# Fitting a small binder against the helices and strand of a CopG-domain protein

A protein surface that mixes greasy side chains with charges poses an awkward chemical problem. A binder has to cover the nonpolar parts without stranding charged groups away from water, and any backbone it buries needs hydrogen-bond partners. The site on this target, a ribbon-helix-helix CopG domain-containing protein from Bacillales, offered that mixture across helices, loops and an exposed strand.

The target sequence: MKEQTFTSFEQYEEYLRNKMIYKAKRKGLEGEGLAEYLKKHENDAARIWKENDLQKWLEKDGYVTIAVWRDETGQRKIGRGRPKKPEGQKLKHSIHVRLDEEMFKKLNHFCQEKKVDVSEAIRILIHNL

The starting design, a 63-residue minibinder: MEILELKDGEEVVSVVDGVKIRLYREGNTFIAEYSKKDPDFDIIKWIYYDENGEVIARVFEIV

Co-folded model of the target and the binder:
Amino acid sequence: MKEQTFTSFEQYEEYLRNKMIYKAKRKGLEGEGLAEYLKKHENDAARIWKENDLQKWLEKDGYVTIAVWRDETGQRKIGRGRPKKPEGQKLKHSIHVRLDEEMFKKLNHFCQEKKVDVSEAIRILIHNL
Amino acid sequence: MEILELKDGEEVVSVVDGVKIRLYREGNTFIAEYSKKDPDFDIIKWIYYDENGEVIARVFEIV
């Protein structure tokens, strides 16, 4: 399974337009038939974006990730397994720190209050900077 | 959160207002899957949570 990441509505719109062309070709549409199909669906990108709150994902994350499934012939398949986590959200870095006794007690208290481990506590604290 | 009560490999499935909701767990990752029929497409959303309920990924699919 492959994923695509969009940082704007326009990138997503182009993706969906190309998907529409692909679907039309699978139906055997050419020329005027293709043009009519694309006209019929010209607003689908904006509608789906609005109905699924994808603008909120874009504002929250800075991007939108779409899963893409293809068989060995390059054809899109219906029915698929869950995609892997998007590449941009993998935890890629580690740090090493030493804490004095006061810092250690504060961190442990925070972990117990939030019911998180140290690693997640640090991620929460960084998020709130 | 209800999803965080799942044991590894468990799932719960429901339907709310025509949206199929599948909550499941794989290891320390908790996944909420939302599926619905669009007039011309099938729409699927996945939201991934860590064990603390924080969102770590969002993925959308148009079929």
């Amino acid at each position: 399974m492959k994923e695509q990441t969009f940082t704007s509505f326009e990138q997503y719109e182009e993706y969906l337009r190309n998907k529409m062309i692909y679907k039309a070709k699978r139906k055997g549409l050419e020329g005027e038939g293709l043009a009519e199909y694309l006209k019929k669906h010209e607003n689908d990108a904006a509608r789906i974006w609005k109905e699924n709150d994808l603008q909120k994902w874009l504002e929250k994350d800075g991007y939108v990730t779409i899963a893409v499934w293809r068989d060995e012939t390059g054809q899109r398949k219906i029915g698929r397994g869950r995609p892997k986590k998007p590449e941009g959200q993998k935890l890629k870095h580690s740090i090493h720190v030493r804490l004095d006794e006061e810092m250690f007690k504060k961190l442990n208290h925070f972990c117990q209050e939030k019911k998180v481990d140290v690693s997640e506590a640090i991620r929460i604290l960084i998020h709130n900077l | 959160m209800e999803i965080l009560e799942l044991k590894d490999g468990e799932e719960v499935v429901s339907v709310v207002d025509g949206v199929k909701i599948r909550l499941y767990r794989e290891g320390n990752t908790f996944i909420a899957e939302y599926s619905k029929k669009d007039p011309d497409f099938d729409i699927i959303k996945w939201i991934y949570y860590d064990e603390n309920g924080e969102v770590i990924a969002r993925v959308f699919e148009i079929v």

At the outset, the binder's fifth strand paired with the target's backbone at Thr65 and Ala67. The binder's Phe41, Phe60 and Ile62 lay against the target's helices, while its Tyr24, Glu26, Trp46 and Tyr48 gathered around the target's Arg82.

All structures here, and all verdicts on whether a change helped, hurt or preserved binding, came from computation rather than measurement. In each trial, a script changed the binder and the variant was compared with the incumbent, the best design up to that point.

## Trial 1: F60D

F60D was predicted to impair binding severely. In the binder's fifth strand, Phe60 had nestled among the target's Ile48, Asn52, Leu54, Trp57 and Ile66 while its backbone paired with Thr65 and Ala67. The aspartate variant could not be placed reliably on the target, probably because burying a carboxylate in such greasy surroundings costs too much hydration.

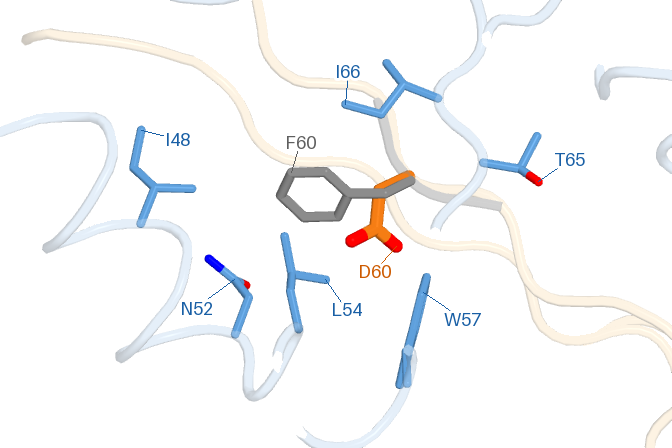
F60D overlaid on the earlier pose, with the old side chain gray, the new one orange, and target residues including Ile48, Leu54 and Trp57 blue. Here and below, any dashes link polar atoms that lie close in one sampled model; the text goes by what most predictions agree on, which may be fewer bonds.

## Trial 2: R58I

With R58I, the design was far less likely to bind, by the model. Arg58, on the same strand, had rested against the target's Trp57 and Lys60 and formed a salt bridge with Asp61. No dependable pose emerged for the variant. Isoleucine keeps some hydrocarbon but has neither arginine's reach nor its charge, which may explain the loss.

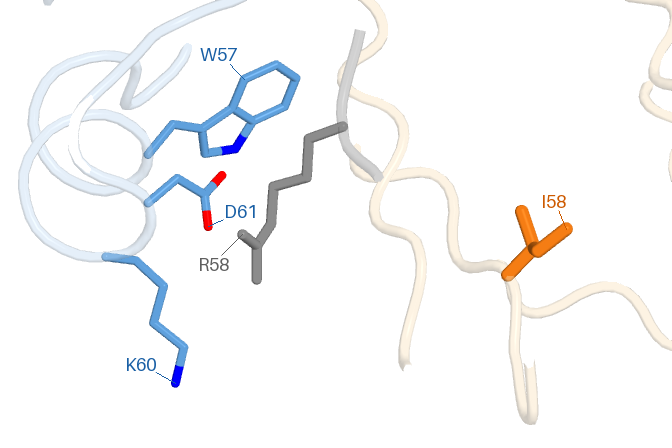
R58I overlaid on the earlier pose beside the target's Trp57, Lys60 and Asp61.

## Trial 3: D40N, Y48E, E61Y

Together, D40N, Y48E and E61Y were predicted to destabilize the complex. The binder's loop residue Asp40 had sat close to the target's like-charged Asp44, so neutralizing it might have helped. However, Tyr48 gave up the ring that lay against the target's Arg82, and Glu61 the charge that paired with Arg76. The resulting pose was uncertain, and no single change could be blamed.

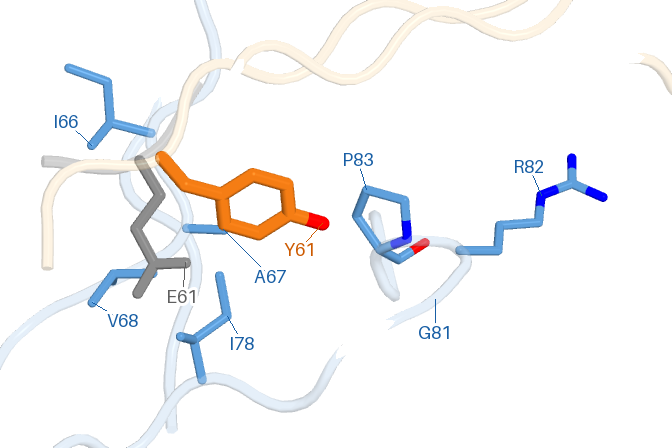
E61Y with target residues including Ile66, Ala67, Val68 and Arg82.

## Trial 4: I31Y, Y48W, E61Y

The combination of I31Y, Y48W and E61Y was predicted to impair binding greatly. The binder's Ile31 and Tyr48, on its third and fourth strands, had both touched the target's Arg82. Aromatic rings can stack well with arginine, but enlarging both residues may have crowded it, and Glu61's salt bridge was again forfeited. The model found no convincing arrangement.

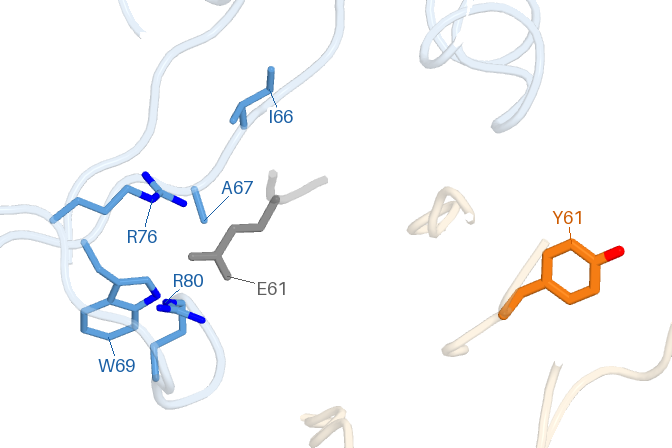
E61Y overlaid on the earlier pose near the target's Ala67, Trp69, Arg76 and Arg80.

## Trial 5: P39R, F60A, E61R

P39R, F60A and E61R made the design more likely to bind, by the model, and all three were carried forward. In the binder's loop, Arg39 lay against the target's Arg47 despite their like charges, where proline had made no steady contact. Ala60 lost most of the ring's contacts but kept Trp57 and the backbone pairing. Arg61 traded the salt bridge with the target's Arg76 for a hydrogen bond to the backbone of Gly79.

Elsewhere, the binder's Lys36 gained hydrogen bonds to the target's Asn52 and the backbone of Glu51, while the binder's Asp40 lost its bond to Lys23. Credit could not be divided, but position 60 evidently did not require a large ring.

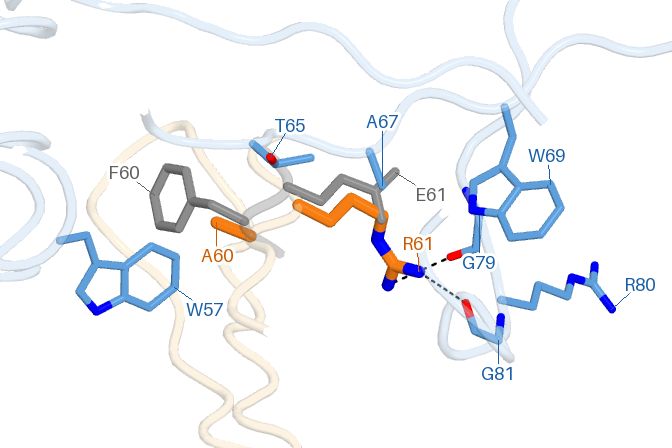
F60A and E61R with target residues including Trp57, Thr65, Ala67 and Gly79.

## Trial 6: E26S, D40Q, A57L

A large destabilization of the complex was predicted for E26S, D40Q and A57L. The binder's Glu26, on its second strand, had formed a salt bridge with the target's Arg82 that serine could not reproduce. Leucine added bulk where Ala57 had met the target's Pro86 and Gln89, whereas Asp40 had only grazed the surface. Without a trustworthy pose, both lost charge and crowding remained plausible causes.

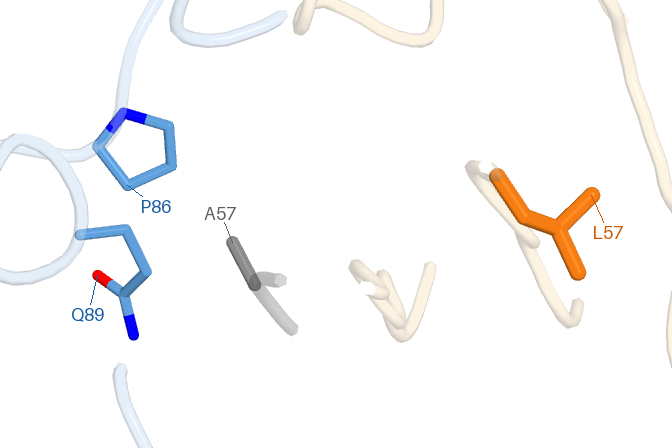
A57L overlaid on the earlier pose next to the target's Pro86 and Gln89.

## Trial 7: E26D, R39E, Y48I

E26D, R39E and Y48I left the design much less likely to bind, by the model. Glutamate at binder position 39 looked a natural partner for the target's Arg47, yet the variant had no well-defined pose. Any benefit may have been outweighed by shortening the acid that reached Arg82, or by removing Tyr48's ring and its hydrogen bond to the backbone of the target's Pro83.

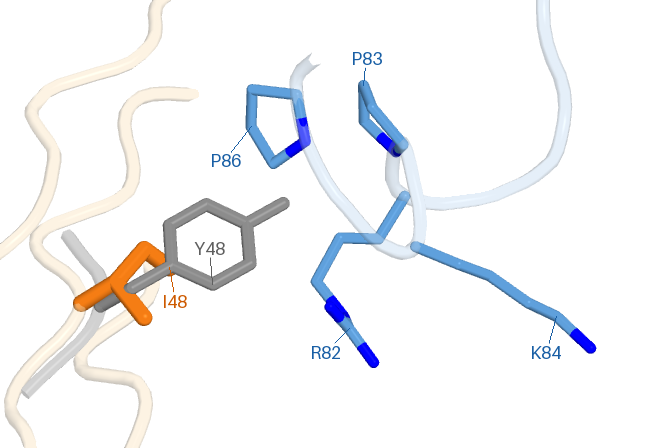
Y48I overlaid on the earlier pose by the target's Arg82, Pro83, Lys84 and Pro86.

## Trial 8: Y24R, A57S, R58Q

Y24R, A57S and R58Q were predicted to impair binding sharply, and their placement was unresolved. The binder's Tyr24 had hydrogen-bonded to the target's Arg82, so arginine there risked repulsion. Ser57 added polarity near the target's Pro86, and Gln58, though polar, could not form a salt bridge with Asp61. Any of these could have contributed.

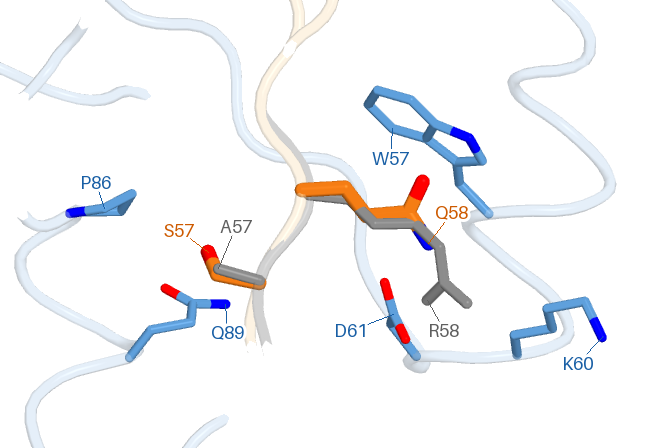
R58Q and A57S overlaid on the earlier pose among the target's Trp57, Asp61, Pro86 and Gln89.

## Trial 9: Y48F

Y48F was predicted to destabilize the complex strongly. The binder's Tyr48 had leaned on the target's Arg82 and Pro86 and hydrogen-bonded to the backbone of Pro83. Phenylalanine lacks only the hydroxyl, yet the variant had no credible pose, suggesting that this hydrogen bond helped hold the incumbent's arrangement together.

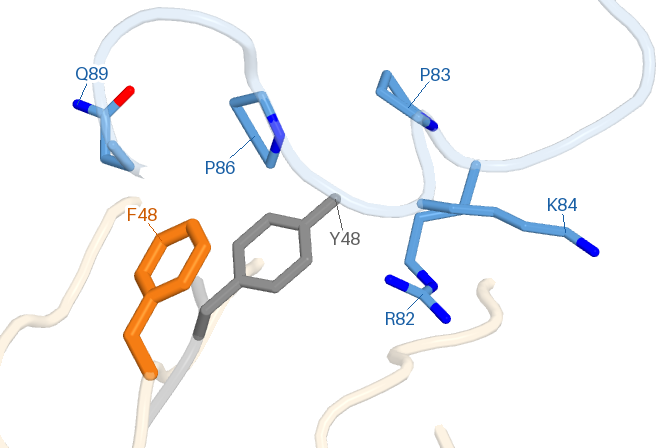
Y48F overlaid on the earlier pose near the target's Arg82, Pro83 and Pro86.

## Trial 10: K36E, D38P, R58L

By the model, K36E, D38P and R58L made binding far less likely. On the binder's third strand, Lys36 had donated hydrogen bonds to the target's Glu51 backbone and Asn52, and Asp38 had paired with Arg47. Glutamate reversed the lysine's charge, proline removed the acid along with a backbone amide hydrogen, and Leu58 could not pair with the target's Asp61. The pose was too uncertain to separate these effects.

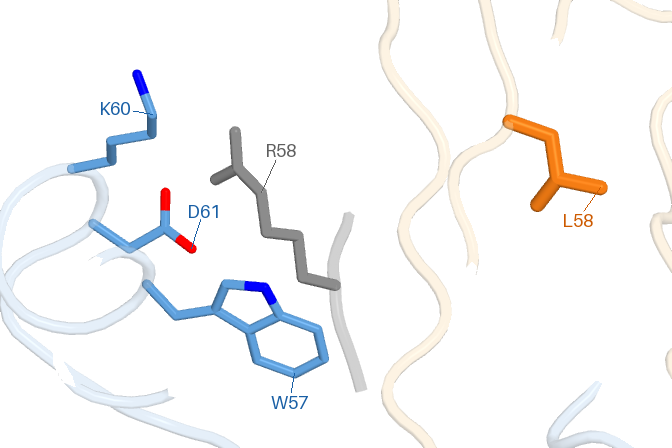
R58L overlaid on the earlier pose alongside the target's Trp57, Lys60 and Asp61.

## Trial 11: Y24Q, R58L, V59Y

Y24Q, R58L and V59Y were predicted to impair binding heavily. The binder lost a ring beside the target's Arg82 and gained one where Val59 had touched Thr65. No reliable complex was modelled. Removing Arg58's charge might have been enough, so the trial said little about the room available at position 59.

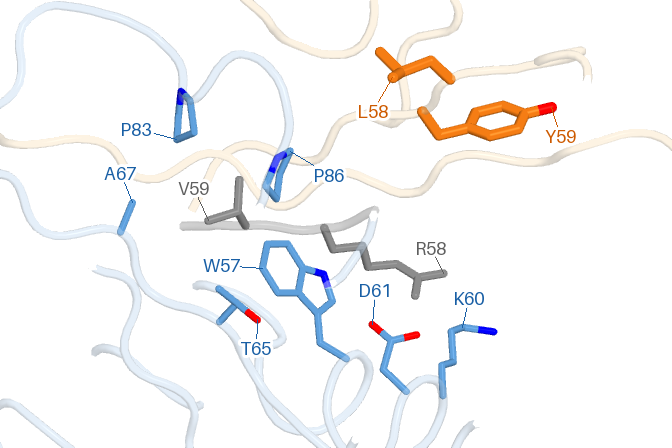
V59Y and R58L overlaid on the earlier pose with the target's Trp57, Asp61, Thr65 and Ala67.

## Trial 12: K45I, A57K, V59L

K45I, A57K and V59L were predicted to stabilize the complex, and this variant became the incumbent. The binder's Ile45 kept lysine's contact with the target's Trp57 but gave up a hydrogen bond to the Asn52 backbone. Lys57 left the target's Pro86 and Gln89 to form a salt bridge with Glu3. Leu59 reached beyond Thr65 to Glu3, Ile66 and Ala67.

The binder also shifted, and its Tyr24 and Glu26 let go of the target's Arg82. Fuller coverage of the target's strand may have compensated, though no change was tested alone.

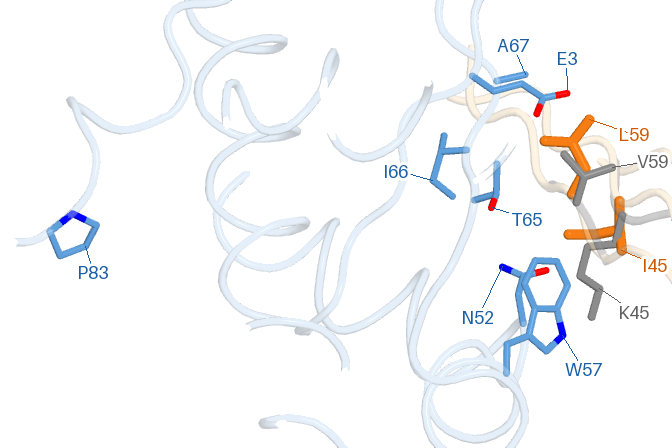
V59L and K45I with target residues including Glu3, Trp57, Thr65 and Ile66.

## Trial 13: I47T, R58F, A60L

With I47T, R58F and A60L, the model judged binding much less likely and gave no firm pose. All three binder positions had adjoined the target's Trp57, Ile47 only marginally. Phe58 offered a ring to the tryptophan but no charge for Asp61. Leu60 might have crowded the shifted interface, although phenylalanine had once fitted there and the loss of Arg58 confounded the comparison.

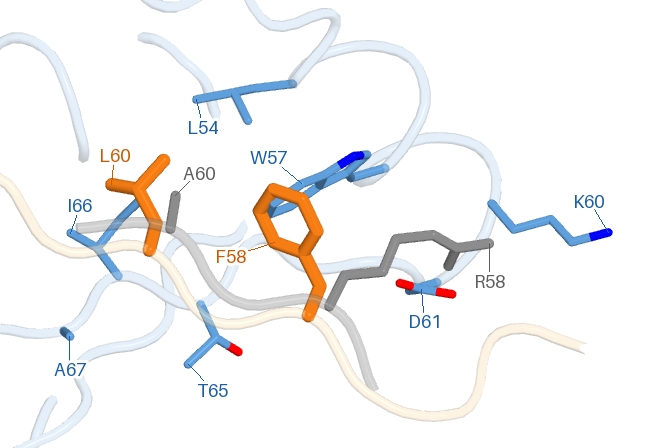
A60L and R58F overlaid on the earlier pose near the target's Leu54, Trp57, Asp61 and Ile66.

## Trial 14: I62K

For I62K, the prediction was a major impairment of binding. Near the end of the binder's fifth strand, Ile62 had nestled against the target's Ile48 and Ile66, with a backbone hydrogen bond to Lys19. The variant could not be positioned with confidence, plausibly because it brought a positive charge into a nonpolar patch already bordered by lysine.

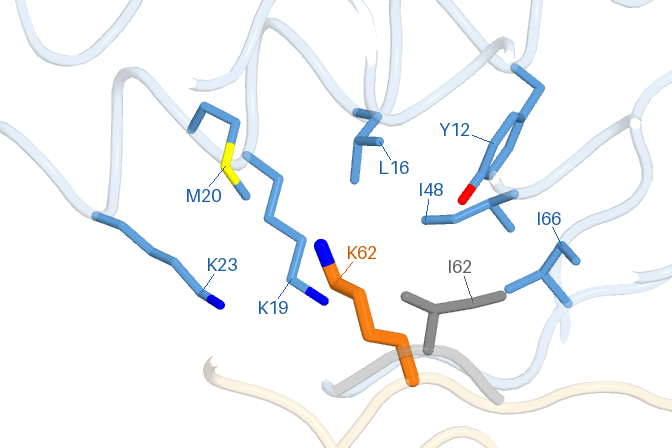
I62K overlaid on the earlier pose among target residues including Tyr12, Lys19, Ile48 and Ile66.

## Trial 15: G18D

G18D was predicted to leave binding about the same, and the incumbent stayed. Neither glycine nor aspartate in this binder loop made steady contact with the target. The binder's Asp40 lost its contact with the target's His41, apparently at little cost.

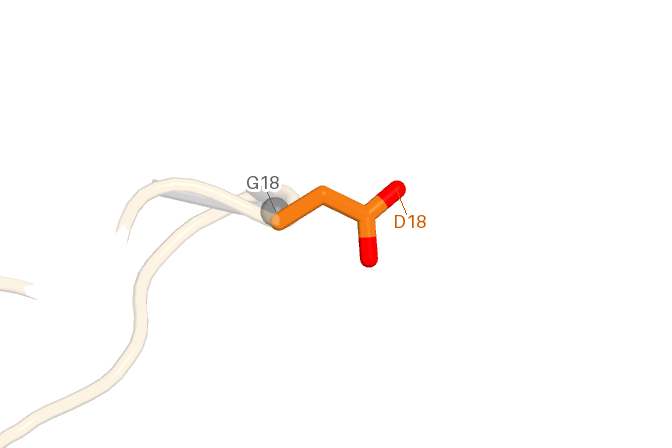
G18D, with the old binder overlaid on the new pose and no target residue near enough to draw.

## Trial 16: K57E

After K57E, the design was about as likely to bind, by the model, and the change was not kept. The salt bridge to the target's Glu3 disappeared and Glu57 found no steady partner. The binder shifted, its Asp40 hydrogen-bonding to the target's His41 and its Trp46 meeting Pro83. Either these contacts compensated or the salt bridge had contributed little.

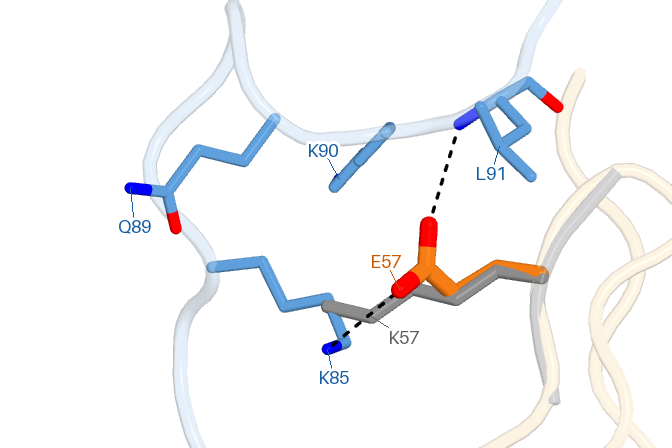
K57E, with the old binder overlaid on the new pose, near the target's Lys85, Gln89, Lys90 and Leu91.

## Trial 17: V63N

V63N was predicted to improve binding and was carried forward. The binder's terminal valine had only brushed the target's Lys19 and Lys23, and asparagine did likewise while also skimming Trp69. As the pose shifted, the binder's Ile62 exchanged the target's Ile66 for Tyr12. A polar residue may suit this exposed end, but the contacts did not clearly explain the gain.

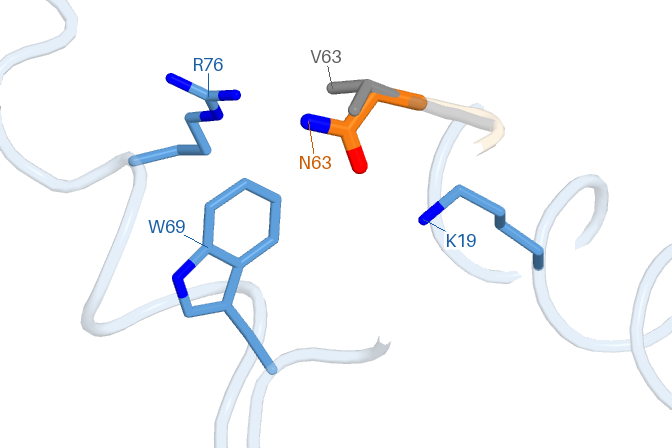
V63N, with the old binder overlaid on the new pose, beside the target's Lys19, Trp69 and Arg76.

## Trial 18: G18D, Y48F, E51K

G18D, Y48F and E51K were predicted to leave the complex about as stable, and none was adopted. The pose moved, but none of these binder positions made steady target contact before or after. Y48F had been very costly in trial 9. By now Tyr48 no longer hydrogen-bonded to the target's Pro83, which probably made its hydroxyl dispensable.

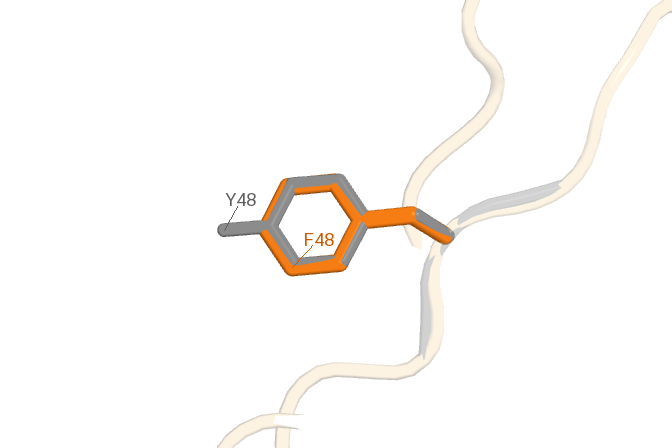
Y48F, with the old binder overlaid on the new pose and no target residue within drawing range.

## Trial 19: R39D, K57E, N63V

R39D, K57E and N63V were predicted to destabilize the complex markedly. The binder's Asp39 hardly reached the target's Arg47, Glu57 paired with Arg82 in place of lysine's partner Glu3, and Val63 settled against Val68, Trp69 and Arg70. In the shifted pose, the binder's Ile43 lost the target's Ile48, and Leu59 lost Ile66 and Ala67. The new contacts, including a backbone bond from the binder's Ile62 to Ala67, seemingly did not repay these losses.

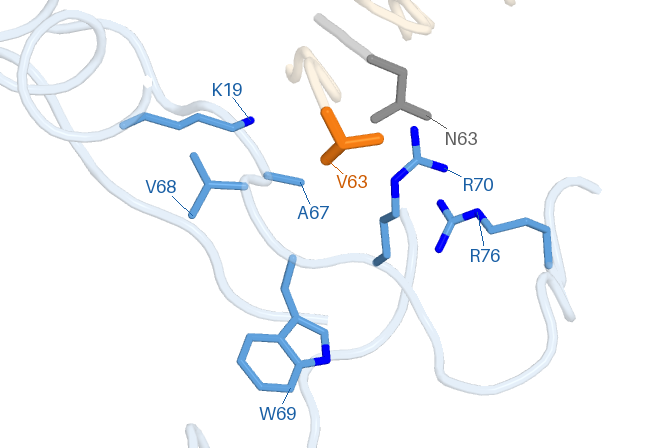
N63V with target residues including Val68, Trp69 and Arg70.

## What this target wants from a binder

The best design came from trial 17 and carried P39R, K45I, A57K, V59L, A60, with its ring removed by F60A, E61R and V63N. It was far more likely to bind than the start, by the model, and its interface was predicted with confidence.

The final sequence: MEILELKDGEEVVSVVDGVKIRLYREGNTFIAEYSKKDRDFDIIIWIYYDENGEVIKRLARIN

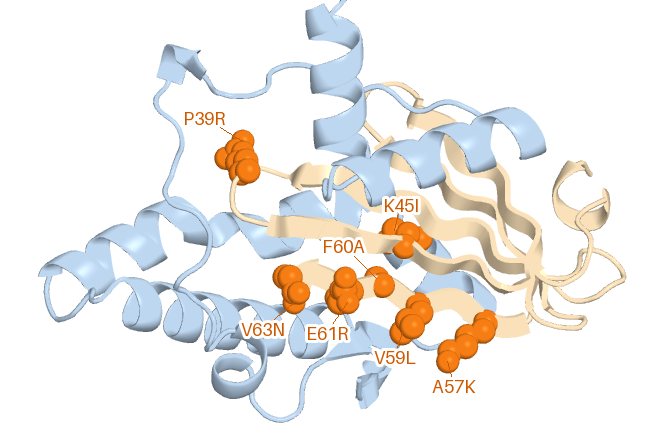
The final complex, with the target pale blue, the binder pale orange, and side chains that differ from the start as orange spheres.

The predictions favored a binder strand paired with the target's Thr65 and Ala67 through position 60, where alanine sufficed. Nonpolar side chains surrounded this pairing: Leu59 over the target's strand, Ile62 against Tyr12 and Ile48, Phe41 against Leu16, Met20 and Ile48, Ile43 against Ile48, and Ile45 against Trp57.

Among the binder's polar residues, Arg58 had the strongest support. It lay against the target's Trp57 and paired with Asp61, and every variant replacing it fared far worse. Lys36 and Asp38 supplied partners for the target's Asn52 and Arg47, though neither was tested alone. Asparagine was preferred to valine at binder position 63, while the charge at 57 could be reversed with little predicted effect. Contacts with the target's Arg82 appeared to matter only in the earlier poses.

Above all, the predictions argued against removing Arg58's long, positive side chain, and against putting charges like Asp60 or Lys62 where the binder met the target's nonpolar surface.